Minibinder design against an Enterobacteriaceae helix-turn-helix transcriptional regulator

The binder covers a helical face of the target, a helix-turn-helix transcriptional regulator from Enterobacteriaceae. Leucine, isoleucine and tyrosine side chains make this surface largely hydrophobic, with some polar and charged groups among them. The 64-residue minibinder meets it with its first two helices and the loop that joins them. All structures and binding effects described here are computed, and none has been measured.

Target sequence: MSEVDSIERSGESNACSSSLVIKIKNIVAHKHLIVYINMCDIVIYTNEECLSFKKGDLIFIERGLRFNCEIKKHNKESPPLQFADIDGVTLKYLKDMIHTLYGYKLDEKQLSRCLADKIIGVNTNEYYVRLFNLICNASDNITKAIKVAYLISKLEVRDKLIFSLNISAATVFSDKIRNLILEDLSRKWRLSLIADKFNVSEVTIRKRLESENTSFNNLILDLRMNKALQLLHENEKQIHQISKLIGISNPSYFIKIFKDYFGVTPKQYMLYFRIK

Starting binder sequence: MSKKIKLIEKLFAAFLEFLKEIGDKEIFKIVYKLLKKAVKKYPKDKKLRKILKEFEKLYKEIVK

Predicted complex (target, then binder):
């Protein structure tokens, strides 16, 4: 009922760039993410599948996923989403804790997984929201891992989520290249520099990245765009400062690339999320 | 002395602080059992013994 009413509102339904709706494409989860759906509805989709989540949902997004989303925030006064990331160090602690504390046995055999197995949603209550906030405020990786392990232990989707976390924890060749680039994201990276660092040929690097369905240029672009989003959420830097930090000296060119990549301008993105 | 021992100390200290916040009896018992094994394996580690005493104090408040 309320969805029909919101759709039927005149004028606003005709503007895809309305202040309450944003469509973002090409989001890449560079870390395993925990996202709390606050005052919004969100549709996450790929070319083949889609998932819908609403206010009060907690979702777990597997590292490495590329997806699009449409967010319909319920008001302009509240952040639509809150999130915590789980980096590789935290994932290693988490795996050890789950094995030790709960005796969990990792059975591999899950051969085919749909989007819902990689973006896992649960309904929350006040107790789970408190646990999420404790994770967001964790002071170090060990503390975060303990709190995440505890939260997972209370969820009915525990086994599916542990499998997804194992996938997120697995390191691949491209991760080594990403880590090197992240040491100085603004540097003018060339494939020859990467090849020298790993003592292999450029052809070898291209072939290994191709087997992972990516390329050197795509890795750099994905990393730079992800850093731009992070800096926009922090709301501490102007567009030209962000452009410089990610290695794109021309701010106008940065804005064009950002819009081509995400489907919205940096300003549209920043204004939508009520930047802190 | 080793990097492993320092990690174990941090792990149990972090568990202690978290369990004070949450008070979950089931996870407490598991961690307490593991901590006793760790103290037995590293009997000269003063920090692990101190953490164990804090766990025993918390036990009276959570598990009874």
């Amino acid at each position: 009922m309320s969805e029909v009413d919101s759709i039927e509102r005149s004028g606003e339904s005709n503007a895809c760039s309305s202040s309450l709706v944003i469509k973002i494409k090409n989001i890449v989860a560079h870390k395993h993410l925990i996202v709390y759906i606050n005052m919004c509805d969100i549709v996450i989709y790929t070319n083949e599948e889609c998932l819908s989540f609403k206010k009060g949902d907690l979702i777990f997004i597997e590292r490495g996923l590329r997806f699009n989303c449409e967010i319909k925030k319920h008001n302009k006064e509240s952040p639509p989403l809150q999130f915590a990331d789980i980096d590789g160090v935290t994932l290693k602690y988490l795996k050890d804790m789950i094995h030790t504390l709960y005796g969990y046995k990792l059975d591999e055999k899950q051969l085919s997984r749909c989007l819902a197995d990689k973006i896992i949603g649960v309904n929350t209550n006040e107790y789970y929201v408190r646990l999420f906030n404790l994770i967001c405020n964790a002071s170090d990786n060990i503390t975060k891992a303990i709190k995440v392990a505890y939260l997972i232990s209370k969820l009915e989707v525990r086994d599916k989520l542990i499998f997804s976390l194992n996938i997120s924890a697995a390191t691949v060749f491209s991760d080594k290249i990403r880590n090197l680039i992240l040491e100085d994201l603004s540097r003018k990276w060339r494939l020859s520099l990467i090849a020298d660092k790993f003592n292999v040929s450029e052809v070898t690097i291209r072939k290994r990245l191709e087997s992972e369905n990516t390329s050197f240029n795509n890795l750099i672009l994905d990393l730079r765009m992800n850093k731009a989003l992070q800096l926009l959420h922090e709301n501490e830097k102007q567009i030209h400062q962000i452009s410089k930090l990610i290695g794109i000296s021309n701010p106008s060119y940065f804005i064009k690339i950002f819009k081509d990549y995400f489907g919205v301008t940096p300003k549209q993105y920043m204004l939508y999320f009520r930047i802190k | 002395m080793s990097k492993k021992i320092k990690l174990i100390e941090k792990l149990f200290a972090a568990f202690l602080e978290f369990l004070k916040e949450i008070g979950d009896k089931e996870i407490f018992k598991i961690v307490y059992k593991l901590l006793k094994k760790a103290v037995k394996k590293y009997p000269k580690d003063k920090k692990l013994r101190k953490i164990l005493k804090e766990f025993e104090k918390l036990y009276k408040e959570i598990v009874k």

At the start, the binder's first helix lays L7, L11, F15 and F18 across target Y93, L101, I142, I146, K147 and Y150. In the binder's loop, I22 touches target L131 and Y150, while D24 hydrogen-bonds to target Y150 and forms a salt bridge with target K154. From the binder's second helix, I27, I30 and L34 reach target T100, L101, Y102 and Y150. Every substitution is made in the binder, and each round is compared with the running best, initially the starting design.

Round 1. Grafting L11→M + D24→E onto the starting design loosens its predicted grip on the target. Beforehand, L11 in the first helix rests against target I146, and D24 in the loop makes polar contacts with target Y150 and K154. Both replacements are longer and more flexible, but the variant cannot be placed reliably on the target, so its contacts are unknown and neither substitution can be singled out. The starting design stays.

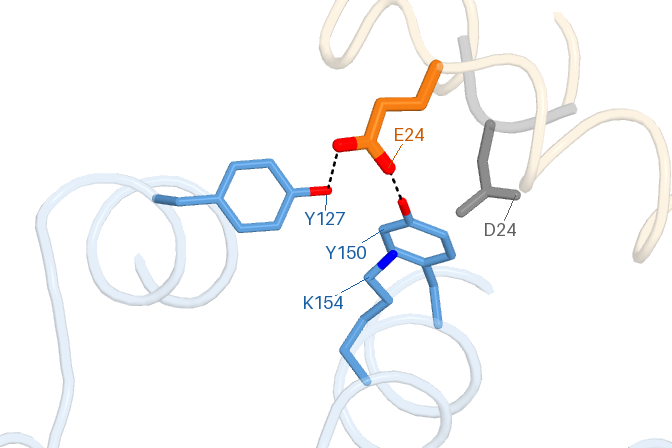
D24→E beside target Y127, Y150 and K154, with the old side chain in gray, the new one in orange and target residues in blue. The close-ups each come from a single predicted structure, whose polar contacts are dashed; the text follows the consensus of the predictions, so the two can differ.

Round 2. With G23→P in place, predicted binding rises sharply. Neither glycine nor proline at this loop position keeps a steady contact with the target. The gains appear elsewhere in the binder: A14 meets target I142, E21 forms a salt bridge with target K147, and I22 reaches target L134. Proline restricts the backbone far more than glycine does, so it may hold the loop in a shape that presents its neighbours well. This variant becomes the running best.

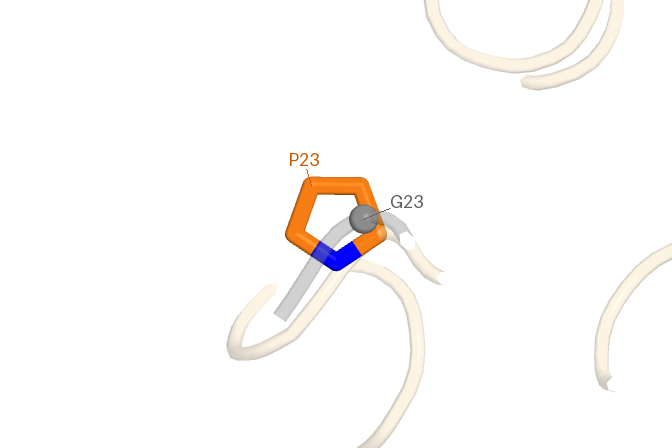
G23→P, with no target residue close enough to be drawn.

Round 3. Introduced into the running best, K10→I produces a predicted loss in binding. Both side chains at this first-helix position touch target I142, but binder A14 loses its own contact with that residue, F15 leaves target L101, and I27 leaves target Y102. A short, branched side chain may seat the helix less well than lysine's flexible stem and charged tip. K10 is retained.

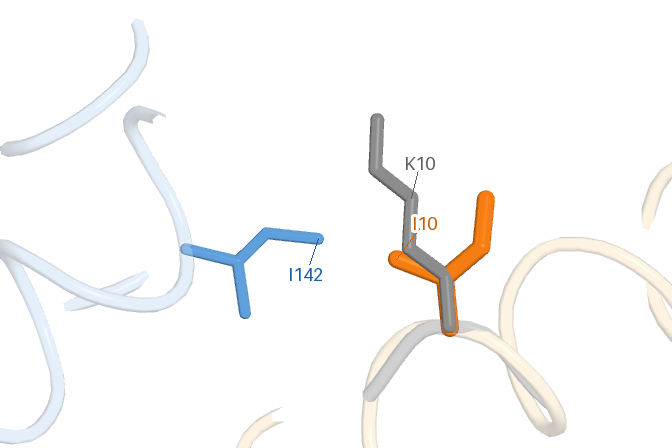
K10→I next to target I142.

Round 4. On the matter of A14→G, predicted binding is essentially unaffected. The alanine methyl group in the first helix rests on target I142, whereas glycine only grazes target T143 and I146. Binder I27 also loses touch with target L101. The methyl contact appears to contribute little in this pose, but removing it brings no advantage, and A14 stays.

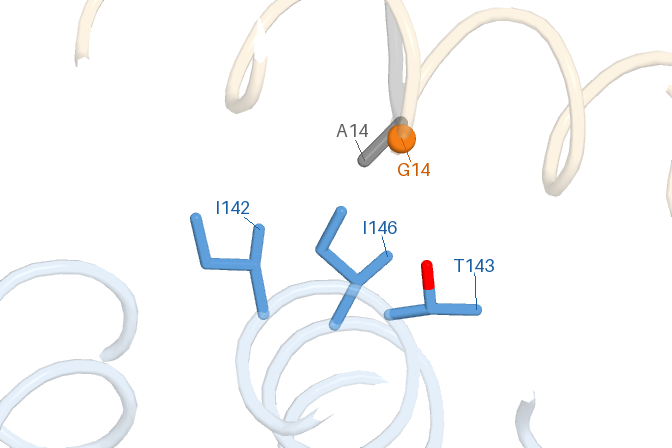
A14→G near target I142, T143 and I146.

Round 5. Grafting I22→E + I30→L onto the running best weakens its modelled hold on the target. In the loop, E22 gives up isoleucine's hydrophobic contacts with target L131 and L134, stays against target Y150, and gains a hydrogen bond to target Y127 and a salt bridge with target R130. In the second helix, L30 sits more fully against target L101 than I30 does. Elsewhere, binder A14 and F15 come away from target I142 and L101 respectively, and binder E21 loses a backbone hydrogen bond with target R130. This round alone cannot tell which substitution is costly, and the pair is dropped.

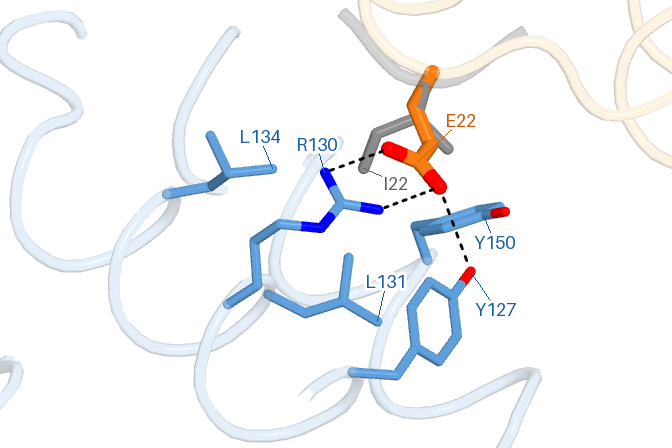
I22→E among target Y127, R130, L131, L134 and Y150.

Round 6. With K10→N + D24→E in place, predicted binding falls steeply. E24 reproduces aspartate's hydrogen bond to target Y150 and salt bridge with target K154, while the short N10 only brushes target I142, which lysine lies against. Binder L7 separates from target Y93, and F15 and I27 both separate from target L101. The contacts suggest trouble along the first helix, but D24→E also features in the predicted loss of round 1 and cannot be cleared. Neither is kept.

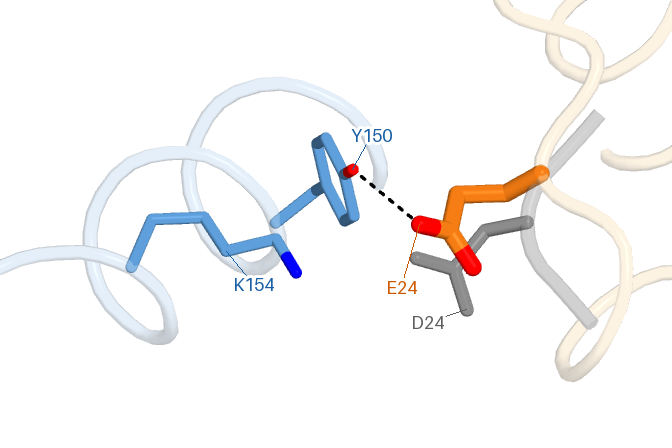
D24→E with target Y150 and K154.

Round 7. Introduced into the running best, I30→L + L34→F produces a loss in computed binding. L30 again makes fuller contact with target L101. One turn further along the second helix, L34 lightly touches target T100, but F34 finds no steady partner, and binder I27 loses target L101 and Y102. The bulky ring may fit poorly here, although leucine at position 30 could also be disturbing its neighbour I27. The running best is unchanged.

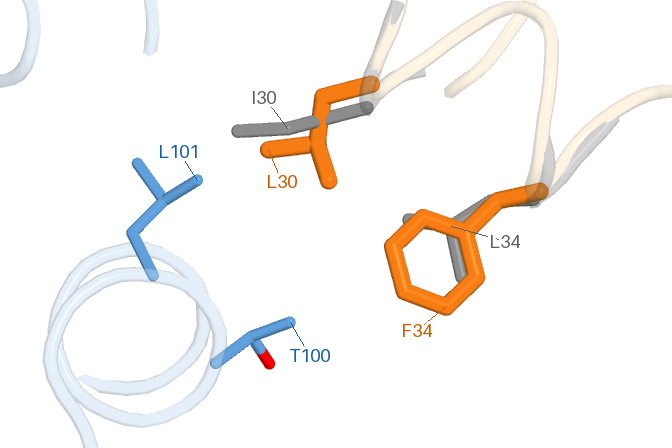
I30→L + L34→F facing target T100 and L101.

Round 8. On the matter of E17→D, predicted binding is much the same. This first-helix position has no lasting target contact with either acid, and the charge is preserved. Binder K10 and A14 lose contact with target I142, and I27 with target L101, so these contacts can evidently lapse at little modelled cost. E17 stays.

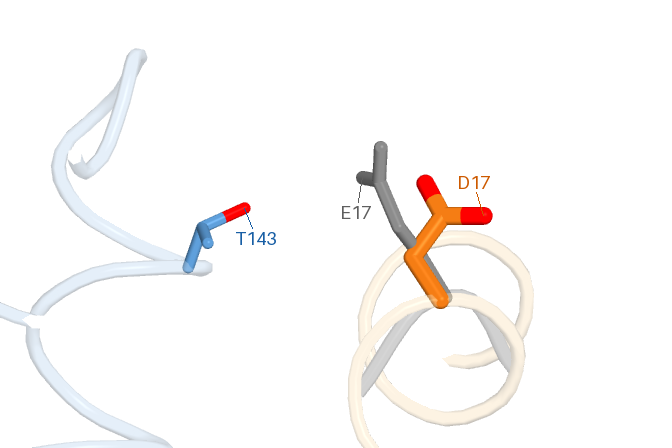
E17→D near target T143.

Round 9. Grafting I22→E alone onto the running best improves its predicted grip. As in round 5, the loop trades hydrophobic contacts with target L131 and L134 for a hydrogen bond to target Y127 and a salt bridge with target R130, while staying against target Y150. Binder A14 loses target I142. A carboxylate seems to suit this edge of the site, where an arginine and a tyrosine hydroxyl are within reach. Since the two rounds start from the same design, the comparison points to I30→L as the liability in that earlier pairing. E22 is carried forward.

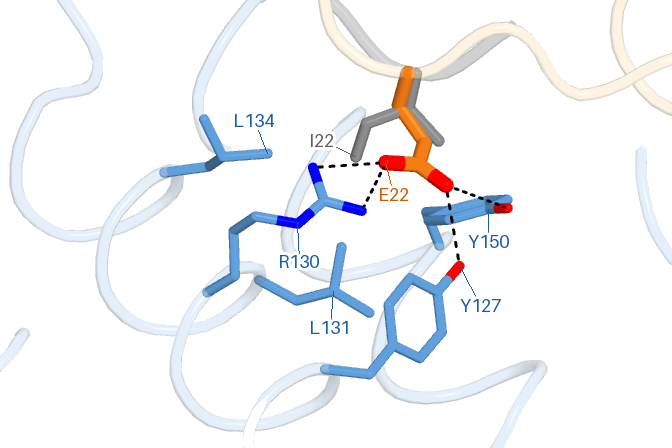
I22→E with target Y127, R130, L131, L134 and Y150.

Round 10. With L34→N in place, predicted binding rises. Where leucine only skims target T100, asparagine hydrogen-bonds to the backbone of target L101 and Y102 and rests against L101. The binder shifts on the target: its L7 meets target D96, I8 meets target T100, and K10 hydrogen-bonds to target Y93. In exchange, binder E21 loses its salt bridge with target K147, E22 its hydrogen bond to target Y127, and I30 its contact with target L101. A small amide can satisfy exposed backbone groups as leucine and phenylalanine cannot, which plausibly anchors the new pose. N34 joins the running best.

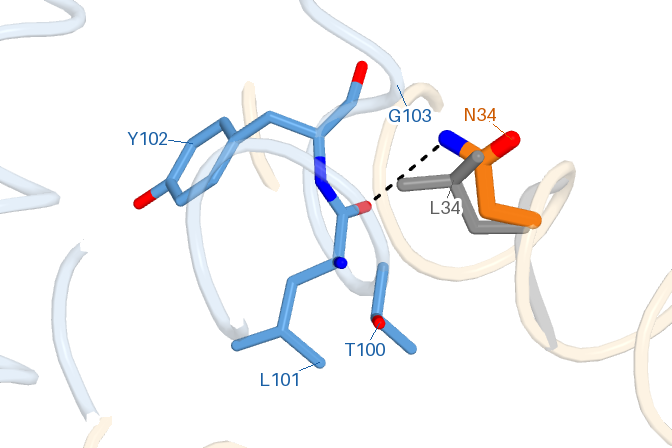
L34→N near target T100, L101, Y102 and G103, with the old binder laid onto the new pose.

Round 11. Introduced into the running best, F15→L produces a large predicted loss in binding. From the first helix, phenylalanine spans target L101 and I146, while leucine reaches only I146. Binder I8 and F12 also lose target T100, and L11 loses target D96. The ring probably fills the space between two target helices, and a smaller side chain leaves the binder's helix poorly supported. F15 is retained.

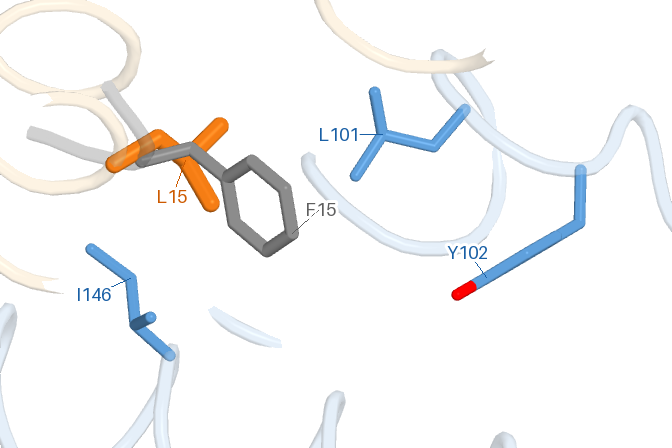
F15→L with target L101, Y102 and I146.

Round 12. On the matter of I27→F + I30→L, predicted binding improves. In the second helix, I27 touches target Y102 and Y150, whereas F27 leaves Y102 and fits among target L101, I146, Y150 and S153. L30 keeps isoleucine's contact with target Y102 and adds L101. Elsewhere, binder K10, F15 and N34 gain contact with target Y93, M97 and T100 respectively, while binder I8, F12 and A14 give up target T100, L101 and I146. The ring may fill the hydrophobic centre more completely, but F27 is never tested alone, so the credit belongs to the pair. The earlier setbacks with L30 suggest that its value depends on its neighbours and the pose. Both substitutions are carried forward.

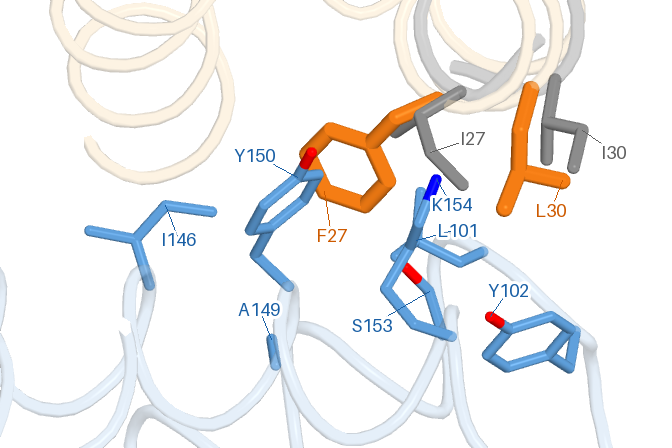
I27→F + I30→L against target L101, Y102, I146, A149, Y150, S153 and K154.

Round 13. Grafting L11→Y onto the running best loosens its predicted grip. In the current pose, L11 lies against target D96 and M97. Tyrosine keeps both, adds target Y93 and I142, and hydrogen-bonds to D96. However, binder L7 loses target Y93 and D96, and K10 loses its hydrogen bond to Y93. The larger side chain seems to win its contacts by displacing its neighbours in the first helix. L11 stays.

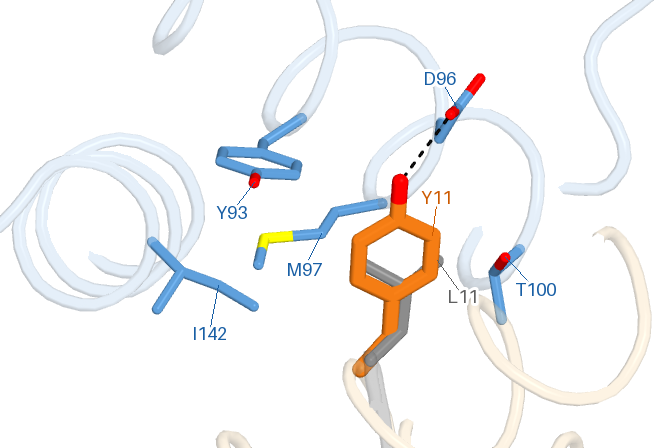
L11→Y among target Y93, D96, M97, T100 and I142.

Round 14. With K4→W in place, predicted binding stays about level. Lysine near the start of the first helix has no stable target contact, while tryptophan reaches target H99. Binder N34 meanwhile loses its contact with target T100. An extra aromatic contact at the rim appears to offer no net benefit, and the substitution is not adopted.

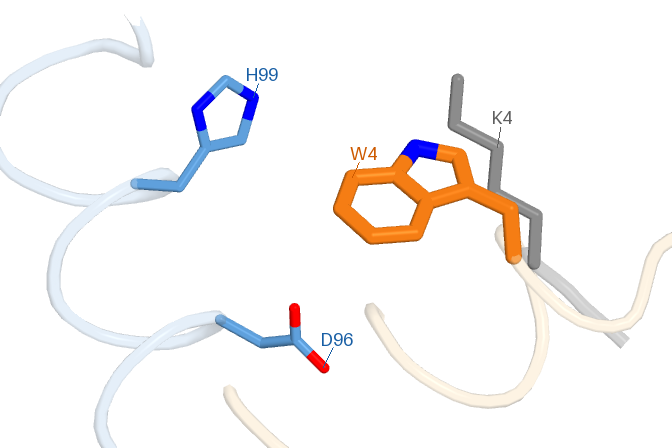
K4→W near target D96 and H99.

Round 15. Introduced into the running best, K29→E produces no appreciable change in predicted binding. Neither residue at this second-helix position holds a contact with the target. Nearby binder E26 gains a salt bridge with target K154, which may add little because binder D24 already pairs with that lysine. K29 stays.

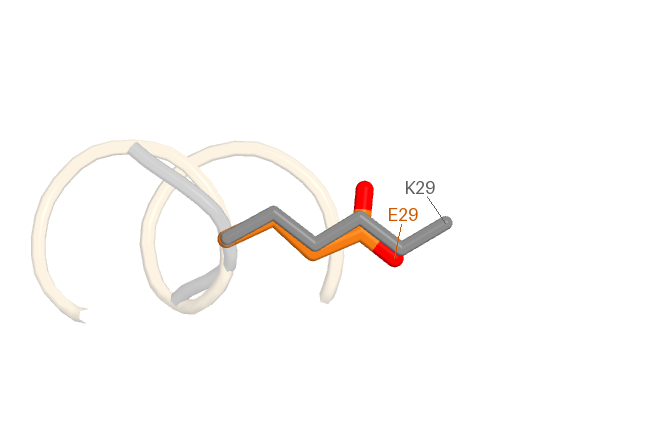
K29→E, with no target residue near enough to be shown.

Round 16. On the matter of K10→L + A14→L, predicted binding suffers badly. In the running best, K10 hydrogen-bonds to target Y93 and lies against Y93 and I142, and A14 also touches target I142. The variant yields no dependable pose. Leucine cannot make the hydrogen bond at position 10 and may crowd the interface at position 14, but these explanations cannot be separated. Both substitutions are discarded.

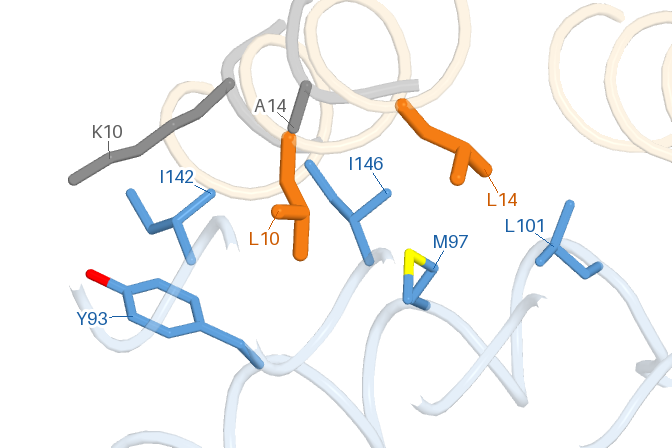
K10→L + A14→L with target Y93, M97, L101, I142 and I146.

Round 17. Grafting L11→F + D24→L onto the running best greatly weakens its predicted grip. The model no longer settles on a trustworthy placement, so the new contacts are unknown. Phenylalanine adds bulk where L11 meets target D96 and M97, as tyrosine does in round 13. Leucine at position 24 can make neither aspartate's hydrogen bond to target Y150 nor its salt bridge with target K154. Either substitution could be responsible, and neither is kept.

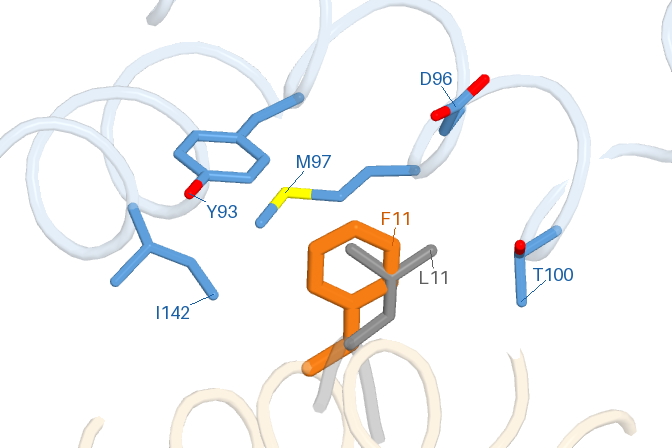
L11→F among target Y93, D96, M97, T100 and I142.

The best design overall is the one from round 12, carrying I22→E + G23→P + I27→F + I30→L + L34→N. It is predicted to bind far better than the starting design, and its interface is modelled with confidence.

Final binder sequence: MSKKIKLIEKLFAAFLEFLKEEPDKEFFKLVYKNLKKAVKKYPKDKKLRKILKEFEKLYKEIVK

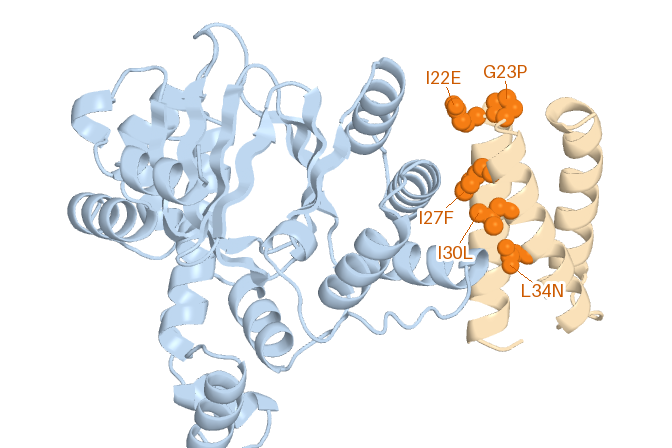
The whole final complex, with the target in pale blue, the binder in pale orange and the side chains that differ from the start as orange spheres.

For this target, the predictions favor an aromatic centre with well-placed polar groups around it. Binder F15, F18 and F27 converge on target I146, with F15 and F27 also covering target L101, and F18 and F27 covering target Y150. Of these, only F15 is isolated by a single substitution, and shrinking it carries a large predicted cost. F27 is favored together with L30, which lies beside binder V31 on target L101. Binder L7, L11 and F12 extend the interface over target Y93, D96, M97 and T100.

At the edges, the predictions favor an acid at binder position 22 for target R130, aspartate at 24 for target Y150 and K154, and a small amide at 34 for the backbone of target L101. Lysine suits position 10, where it offers a hydrocarbon stem to target I142 and a hydrogen bond to target Y93. Proline at 23 gives the largest single step in predicted binding, probably by shaping the loop.

They argue against a smaller side chain at binder position 15 and a bulkier one at 11. Every variant that replaces K10 or D24 is also predicted to bind less well, though D24 is only ever changed alongside another residue. Position 14 tolerates glycine as well as alanine, and the substitutions tried at the peripheral positions 4, 17 and 29 make little predicted difference.